Nanobody substitutions against a WYL domain-containing protein

The target is a WYL domain-containing protein from Bacteroidota: MSTTYTPVDQDIMEYLEAEKNSLSTRVFYFGTGTELKEIKGKVTDLERKNSYEYYLKFDSGNEVRIDRIISYNLKPGPAYDEYDAYGLQCLTCQAGYDF

The starting nanobody, numbered sequentially along its chain: QVQLQESGGGLVQPGGSLRLSCAASGRSFIIGRMSWFRQAPGKEREFVATADFLRDTTFYADSVQGRFTVSRDNAKNTVYLQMNSLKPEDTAVYYCAIGPLEVGRSPGPYWGQGTQVTVSS

Predicted structure:
């Protein structure tokens, strides 16, 4: 598991920024390492930090680095495939299929 | 932590139908892949179906393709396996599995307890 920021497609960044129009957004994301974390709240901003990292900001003051977002309001985020790969690895082992 | 509970199994005649349910508790949303497996006495556990509900993709074992359908009720946090045109070879304990719900040092899948399906005259 890498903590290095991975650039996120512009289309996905637009979808994430549009969450500012939602009353509330539930986000699942990778915390430190591969810890599964959850936050629900009002998205207030998509903020660029450092030279190239973007964060989704909440009215609570909490923030989530967008490349680590697994899902937002049940839509796949930039890290969803990484998350799903852990499940597929174990499923492949148990099933004998290569998905 | 999440617990999975299968239900809906029973005895049914060949050609009949059953709908299995897999309910998750301990977490209000299912965001991962959900899968169904089955195990007949004396046989290895066999893959039945998998679904990624966020990307709306499904995959079925050849032996059940066209007869079984996976679906989800988001409001109830429940996944279903609709089994039609049942055959004696479908007789097994059916398990649902989800993973990963908590990614740490030992990622899933996490298994349910199983529900018995018996297809017999």
């Amino acid at each position: 598991m890498s903590t290095t920021y991975t650039p996120v497609d512009q289309d996905i960044m637009e979808y994430l920024e549009a969450e500012k129009n939602s009353l509330s957004t539930r986000v699942f994301y990778f915390g430190t390492g591969t810890e599964l974390k959850e936050i629900k709240g009002k998205v207030t901003d998509l903020e660029r930090k450092n030279s190239y990292e973007y964060y989704l900001k909440f009215d609570s003051g909490n923030e989530v680095r967008i490349d680590r977002i697994i899902s937002y309001n049940l839509k796949p985020g930039p890290a969803y495939d990484e998350y799903d790969a852990y499940g597929l690895q174990c499923l492949t082992c148990q099933a004998g299929y290569d998905f | 932590q999440v617990q999975l509970q299968e239900s809906g199994g029973g005895l049914v005649q060949p050609g009949g139908s059953l709908r299995l349910s897999c309910a998750a508790s301990g977490r209000s949303f299912i965001i991962g892949r959900m899968s169904w497996f089955r195990q007949a006495p004396g046989k290895e556990r066999e893959f039945v179906a998998t679904a990624d509900f966020l990307r709306d993709t499904t995959f079925y074992a050849d032996s059940v393709q066209g007869r079984f359908t996976v679906s989800r009720d988001n409001a109830k946090n429940t996944v279903y396996l609709q089994m039609n045109s049942l055959k004696p070879e479908d007789t097994a304990v059916y398990y649902c599995a989800i993973g990963p719900l908590e990614v740490g040092r030992s990622p899933g899948p996490y298994w349910g307890q199983g529900t018995q399906v018996t297809v017999s005259s």

All structures and outcomes here are computed predictions, not measurements.

Round 1 tries I31V+D52N. The binder's Ile31, in CDR1, grazes target Leu74, while Asp52, in CDR2, hydrogen-bonds to target Tyr80 but sits near the similarly charged Asp84. The variant's predicted grip neither tightens nor loosens. Val31 makes no lasting contact, and Asn52 hydrogen-bonds to both Tyr80 and Asp84. Relieving repulsion looks sensible, yet the pair brings no net gain, so the starting design remains the running best.

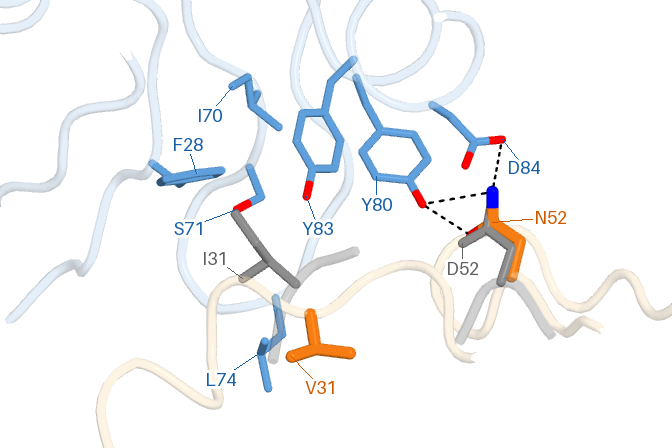
D52N and I31V near target Leu74, Tyr80 and Asp84, with old side chains gray, new ones orange and target residues blue. These views use one predicted model apiece and draw its polar contacts as dashes; only those that persist from model to model count as bonds in the text.

Round 2 makes G32M in CDR1, where glycine only brushes target Tyr80. The modelled complex is essentially no different. Met32 reaches target Phe28, Ile70, Tyr80 and Tyr83, but added contact need not mean better binding, and glycine stays.

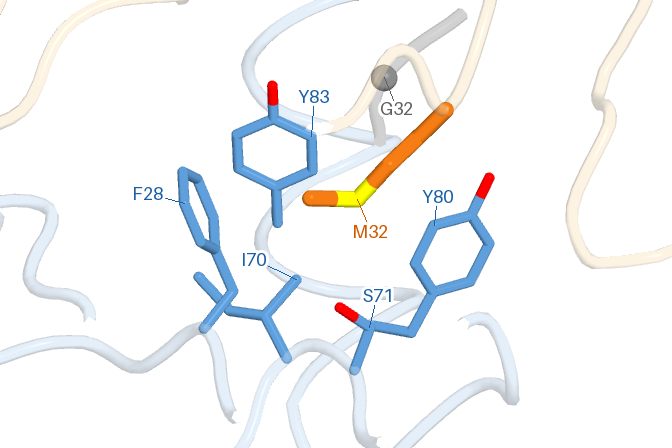
G32M with target Phe28, Ile70, Tyr80 and Tyr83.

Round 3 tests R33F+F59L. The binder's Arg33, in CDR1, forms a salt bridge with target Asp84 and rests against Leu88, while Phe59, in CDR2, lies against target Phe99. Our model suggests that the pair severely hinders recognition. The variant cannot be placed reliably on the target and is dropped. Losing the positive charge, the aromatic ring at 59, or both could be responsible.

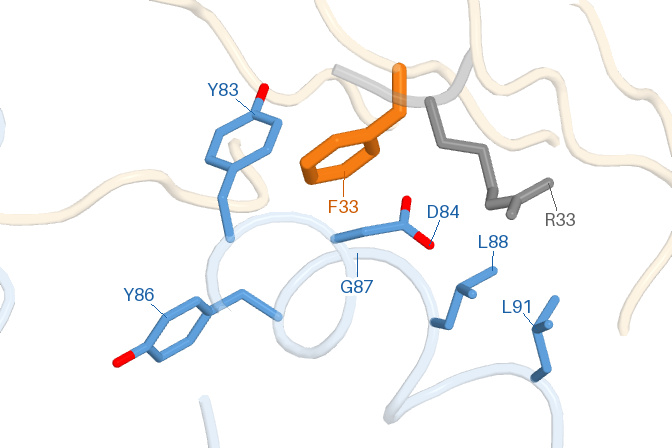
R33F with target Tyr83, Asp84 and Leu88.

Round 4 brings S35T+E102Q. Ser35, in CDR1, just reaches target Leu91, and Glu102, in CDR3, just reaches target Leu36. The pair is predicted to leave the interaction alone. Thr35 remains marginal and Gln102 has no steady partner, so these conservative changes probably have little to disturb. Neither is kept.

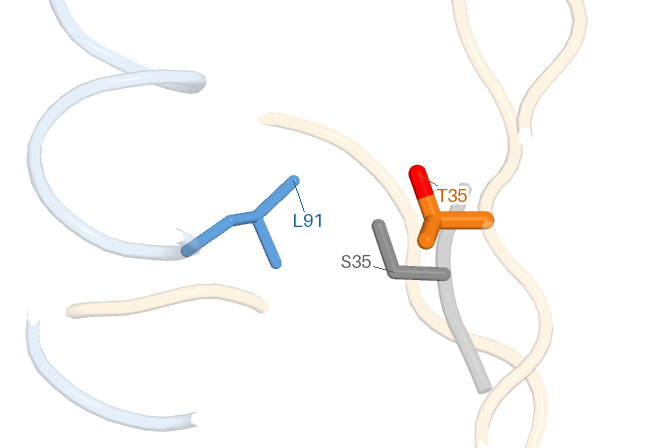
S35T beside target Leu91.

Round 5 combines D52N+L54I in CDR2. Asp52 still bonds to target Tyr80 near Asp84, and Leu54 sits against target Leu74, Pro76 and Tyr80. The predicted grip tightens, and this becomes the running best. Asn52 again bonds to Tyr80 and Asp84, and Ile54 keeps leucine's partners. Elsewhere, binder Ile30 meets Leu74, the Ile31 backbone bonds to Tyr80, and Phe59 reaches target Tyr97. A neutral amide and a differently branched hydrophobe may seat the loop better, though neither is tested alone.

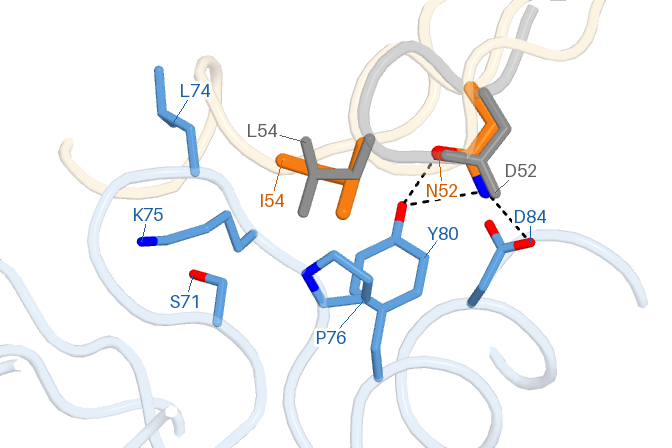
L54I and D52N with target Leu74, Pro76, Tyr80 and Asp84.

Round 6 tries I31L+P109G. Ile31 now contacts target Phe28 and Tyr83 and bonds through its backbone to Tyr80, while Pro109, in CDR3, lies against target Cys90 and Gln94. The modelled complex is weaker, and the pair is discarded. Leu31 holds no contact, Gly109 only skims target Leu91, and the binder's framework residues Phe37 and Phe47 lose contacts. Reduced packing at either substituted site could be the cause.

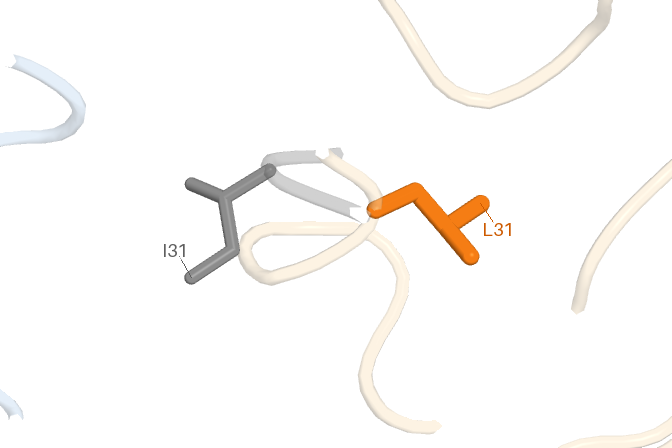
I31L, with the old binder overlaid on the new pose and no target residue close enough to draw.

Round 7 makes G32T+G99S. Gly32 grazes target Tyr83, and Gly99, in CDR3, has no regular partner. Our model suggests that the pair enhances recognition, making it the running best. Thr32 only brushes Tyr80 and Tyr83, and Ser99 has no steady contact, but the pose shifts. Binder Leu101 settles against target Phe28, Leu36 and Tyr83, while Ile31 gives up its contacts. Replacing flexible glycines may help indirectly by shaping the loops.

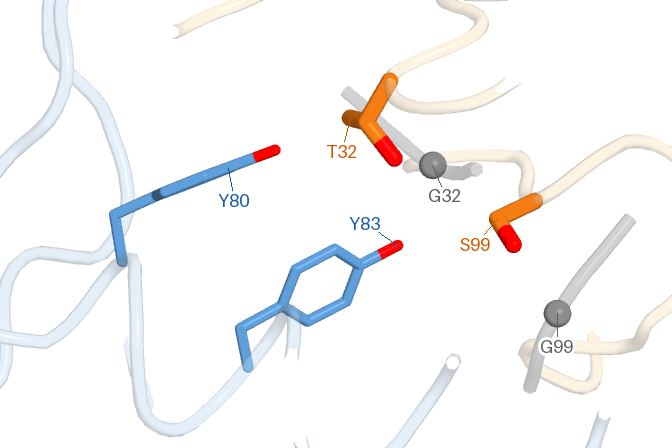
G32T and G99S with target Tyr80 and Tyr83.

Round 8 tests N52H+G108D. Asn52 bonds to target Tyr80 and Asp84, and Gly108, in CDR3, lightly touches target Cys90. The pair is predicted to weaken the interaction greatly and is rejected. His52 keeps the Tyr80 bond but loses Asp84, Asp108 only skims Cys90 and Gln94, and binder Arg33 leaves target Leu88. New framework contacts do not compensate. Histidine may be too bulky, or position 108 may need glycine's backbone freedom.

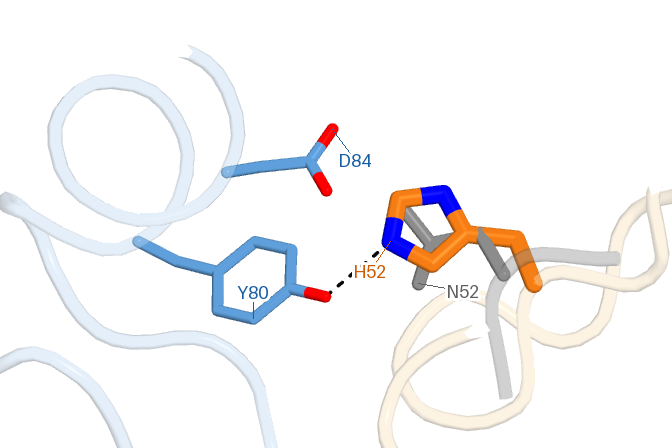
N52H with target Tyr80 and Asp84.

Round 9 introduces R33M+P109S. Arg33 pairs with target Asp84 and touches Leu88, while Pro109 contacts target Cys90, Leu91 and Gln94. The predicted grip loosens sharply, and no trustworthy arrangement emerges. Methionine mimics arginine's long stem but cannot form a salt bridge, a plausible cause, although serine also removes proline's ring. The running best stands.

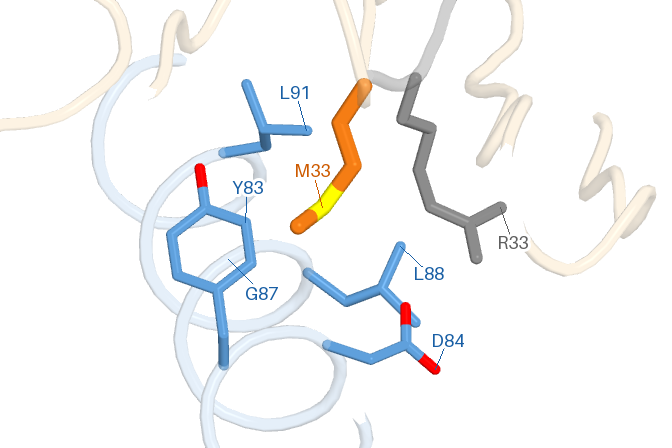
R33M with target Asp84, Leu88 and Leu91.

Round 10 makes V103P in CDR3, where valine lies across target Phe28, Leu36, Lys37 and Glu38. The modelled complex is weaker. Pro103 retains only Phe28 and Glu38, suggesting that its constrained ring covers this strand surface less well than valine's branched side chain. Valine stays.

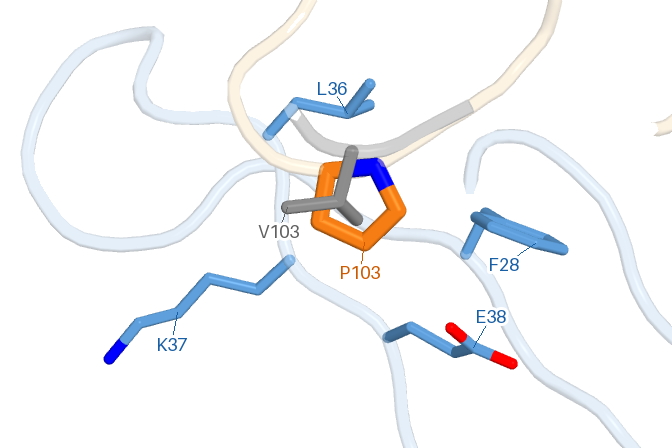
V103P with target Phe28, Leu36, Lys37 and Glu38.

Round 11 tries P107I+P109Q in CDR3. Pro107 rests on target Tyr86, and Pro109 on Cys90, Leu91 and Gln94. Our model suggests that the pair does not affect recognition. Ile107 adds target Leu36 and Tyr83, whereas Gln109 only grazes Gly87 and Leu91, and binder Val103 loses Leu36. Gains and losses may cancel, and both prolines are retained.

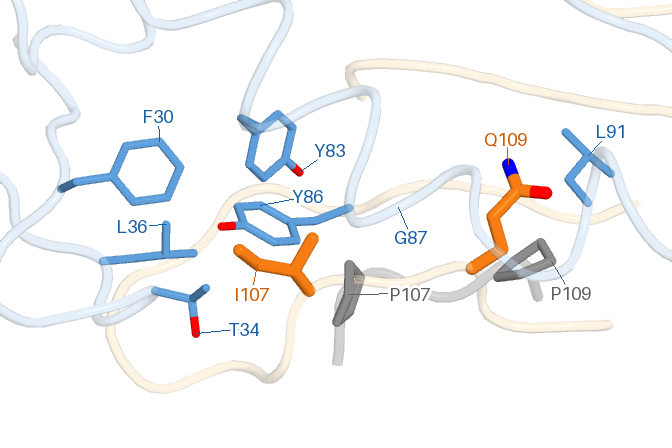
P107I and P109Q with target Leu36, Tyr83, Tyr86 and Leu91.

Round 12 makes R55E in CDR2. Arg55 leans on target Pro76 and Tyr80 and forms a salt bridge with Asp81. The substitution is predicted to weaken the interaction. Glu55 keeps the packing but puts negative charge near target Asp81 and Asp84, so trading attraction for repulsion is the likely reason. Arginine stays.

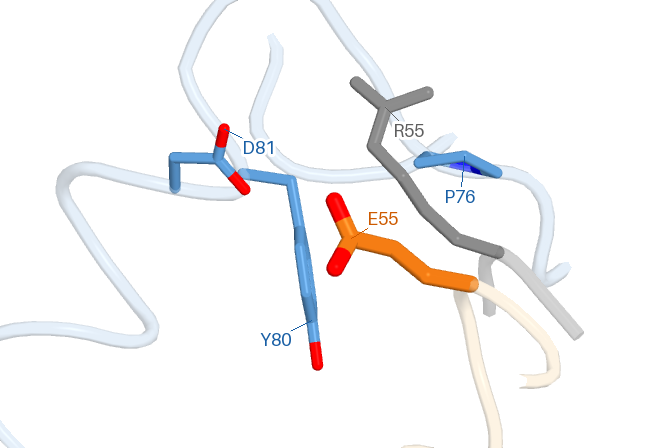
R55E with target Pro76, Tyr80 and Asp81.

Round 13 tests R33N+I54F. Arg33 engages target Asp84 and Leu88, and Ile54 sits against target Leu74, Pro76 and Tyr80. The predicted grip loosens greatly, and neither is kept. Asn33 hydrogen-bonds to Tyr80 and Asp84 and still touches Leu88, while Phe54 exchanges Pro76 for Ser71, and binder Arg55 also loses Pro76. Neutral hydrogen bonds may be a poor replacement for the salt bridge, and the larger ring may unsettle CDR2.

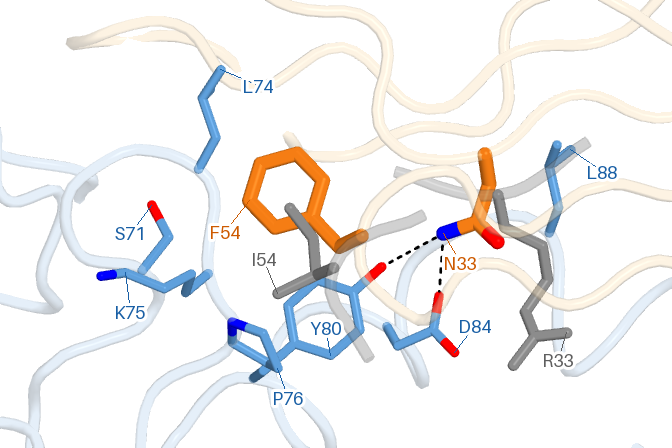
I54F and R33N with target Ser71, Pro76, Tyr80 and Asp84.

Round 14 brings I30L+I54V. Ile30, in CDR1, contacts target Phe28 and Leu74, and Ile54 spans Leu74, Pro76 and Tyr80. The modelled complex is weaker, so both isoleucines stay. Leu30 keeps the same partners, but Val54 no longer reaches Leu74. The shorter side chain is the likelier culprit, though it is not isolated.

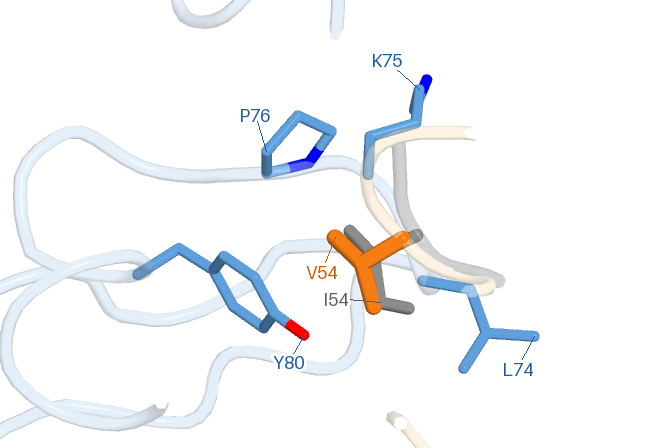
I54V with target Leu74, Pro76 and Tyr80.

Round 15 tries R33D+S35T. Arg33 holds target Asp84 and Leu88, while Ser35 grazes target Leu91. Our model suggests that the pair strongly hinders recognition, and it is dropped. Asp33 confronts Asp84 with another negative charge, and binder Arg55 picks up a salt bridge to Asp84 while leaving Pro76. Thr35 remains marginal and was tolerated in round 4, which points to the charge reversal.

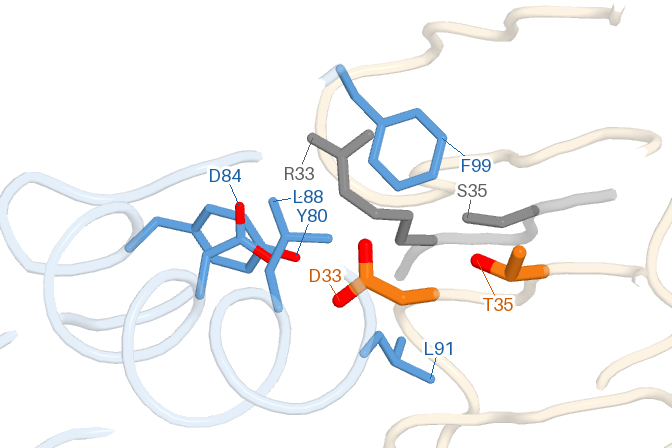
R33D and S35T with target Asp84, Leu88 and Leu91.

Round 16 makes P100L in CDR3, where proline's backbone hydrogen-bonds to target Tyr83. The substitution is predicted to strengthen the interaction and joins the running best. Leu100 keeps that bond and adds no new partner, so the contacts do not explain the gain. Releasing proline's constraint may let the loop settle better.

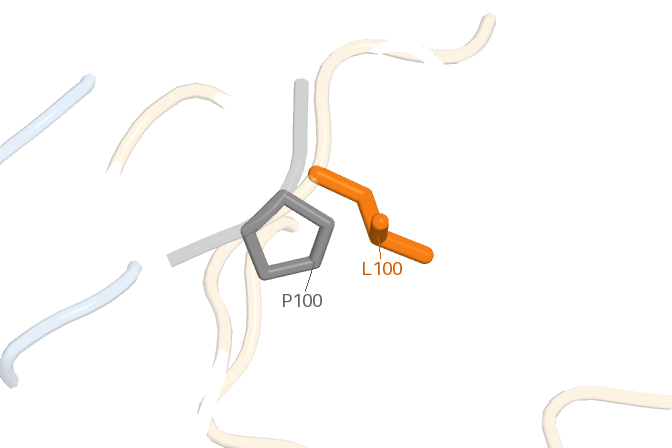
P100L, with no target residue close enough to draw.

Round 17 tests G108P+P109V. The Gly108 backbone now bonds to target Gln89, and Pro109 contacts Gln89 and Leu91. The predicted grip loosens, and the pair is set aside. Pro108 loses the bond, Val109 keeps only Leu91, and the pose shifts, taking binder Arg33 and Thr50 off target Phe99. Proline lacks both an amide hydrogen and glycine's flexibility, and either could matter at 108.

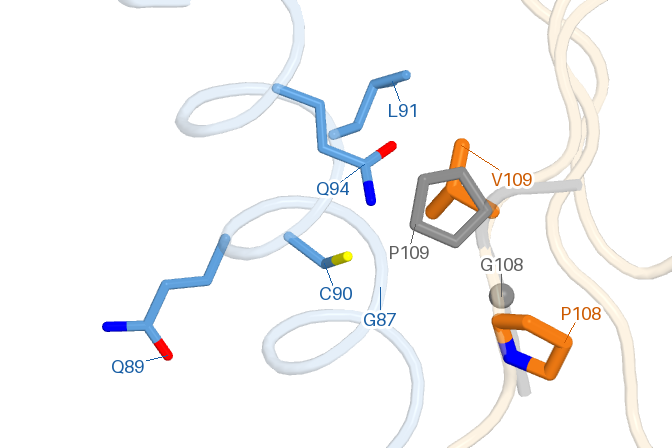
P109V and G108P with target Gln89, Cys90 and Leu91.

Round 18 introduces M34A+S106P, in CDR1 and CDR3, where neither original residue steadily contacts the target. The modelled complex is weaker, and neither is kept. The new residues also lack partners, but contacts rearrange elsewhere, with binder Arg33 losing target Phe99, Phe47 losing Ala95 and Phe59 losing Tyr97. The effect is presumably indirect, through the nanobody's internal packing or loop shape.

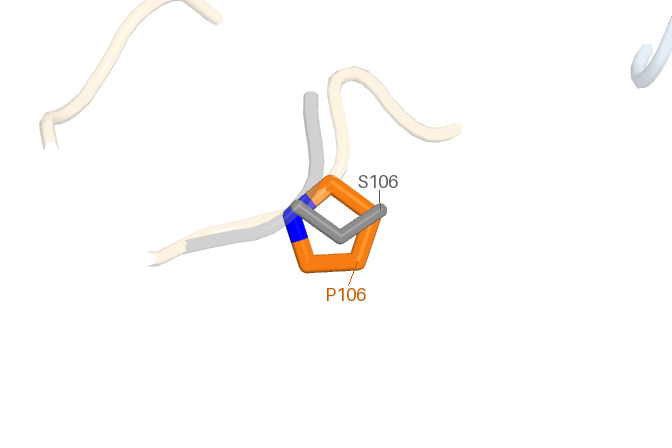
S106P, with no target residue close enough to draw.

Round 19 makes T50K+R55N in CDR2. Thr50 touches target Phe99, and Arg55 contacts target Pro76 and Tyr80 while pairing with Asp81. The pair is predicted to weaken the interaction drastically, leaving no dependable model of the complex, and is rejected. A long, charged lysine may fit poorly beside Phe99, and asparagine cannot keep the salt bridge.

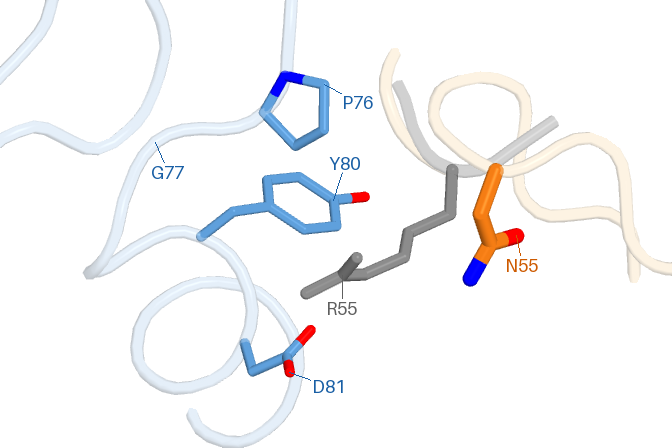
R55N with target Pro76, Tyr80 and Asp81.

The best design overall comes from round 16 and carries G32T+D52N+L54I+G99S+P100L. It has a confidently modelled interface and is predicted to bind far better than the start: QVQLQESGGGLVQPGGSLRLSCAASGRSFIITRMSWFRQAPGKEREFVATANFIRDTTFYADSVQGRFTVSRDNAKNTVYLQMNSLKPEDTAVYYCAISLLEVGRSPGPYWGQGTQVTVSS

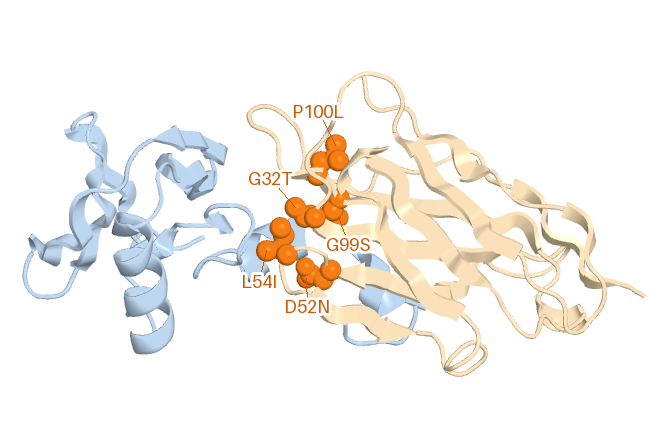
The whole final complex, with the target pale blue, the binder pale orange and side chains that differ from the start as orange spheres.

The predictions favor positive charge facing the target's acidic helix, with binder Arg33 at Asp84 and Arg55 at Asp81. Every variant lacking Arg33 fares far worse, although each carries a second substitution, and reversing the charge at 55 is harmful by itself. Nearby, they favor a small neutral hydrogen-bonding residue, Asn52, at target Tyr80 and a medium-sized hydrophobe, Ile54, against Leu74, Pro76 and Tyr80.

Nonpolar side chains carry much of the remaining interface. Binder Ile30, Leu101 and Val103 cover the surface around target Phe28, while Pro107 and Pro109 lie by Tyr86 and Leu91, though these prolines can be replaced together without a predicted loss. Binder Phe37, Phe47, Thr50 and Phe59 meet target Leu91, Ala95, Tyr97 and Phe99. The backbones of Leu100 and Gly108 bond to target Tyr83 and Gln89, and Thr32 with Ser99 seems to help by shaping the loops.

The predictions argue against acids at binder positions 33 and 55 and proline at 103. Less certainly, since these changes come in pairs, they discourage valine or phenylalanine at 54, histidine at 52, lysine at 50 and replacing Gly108.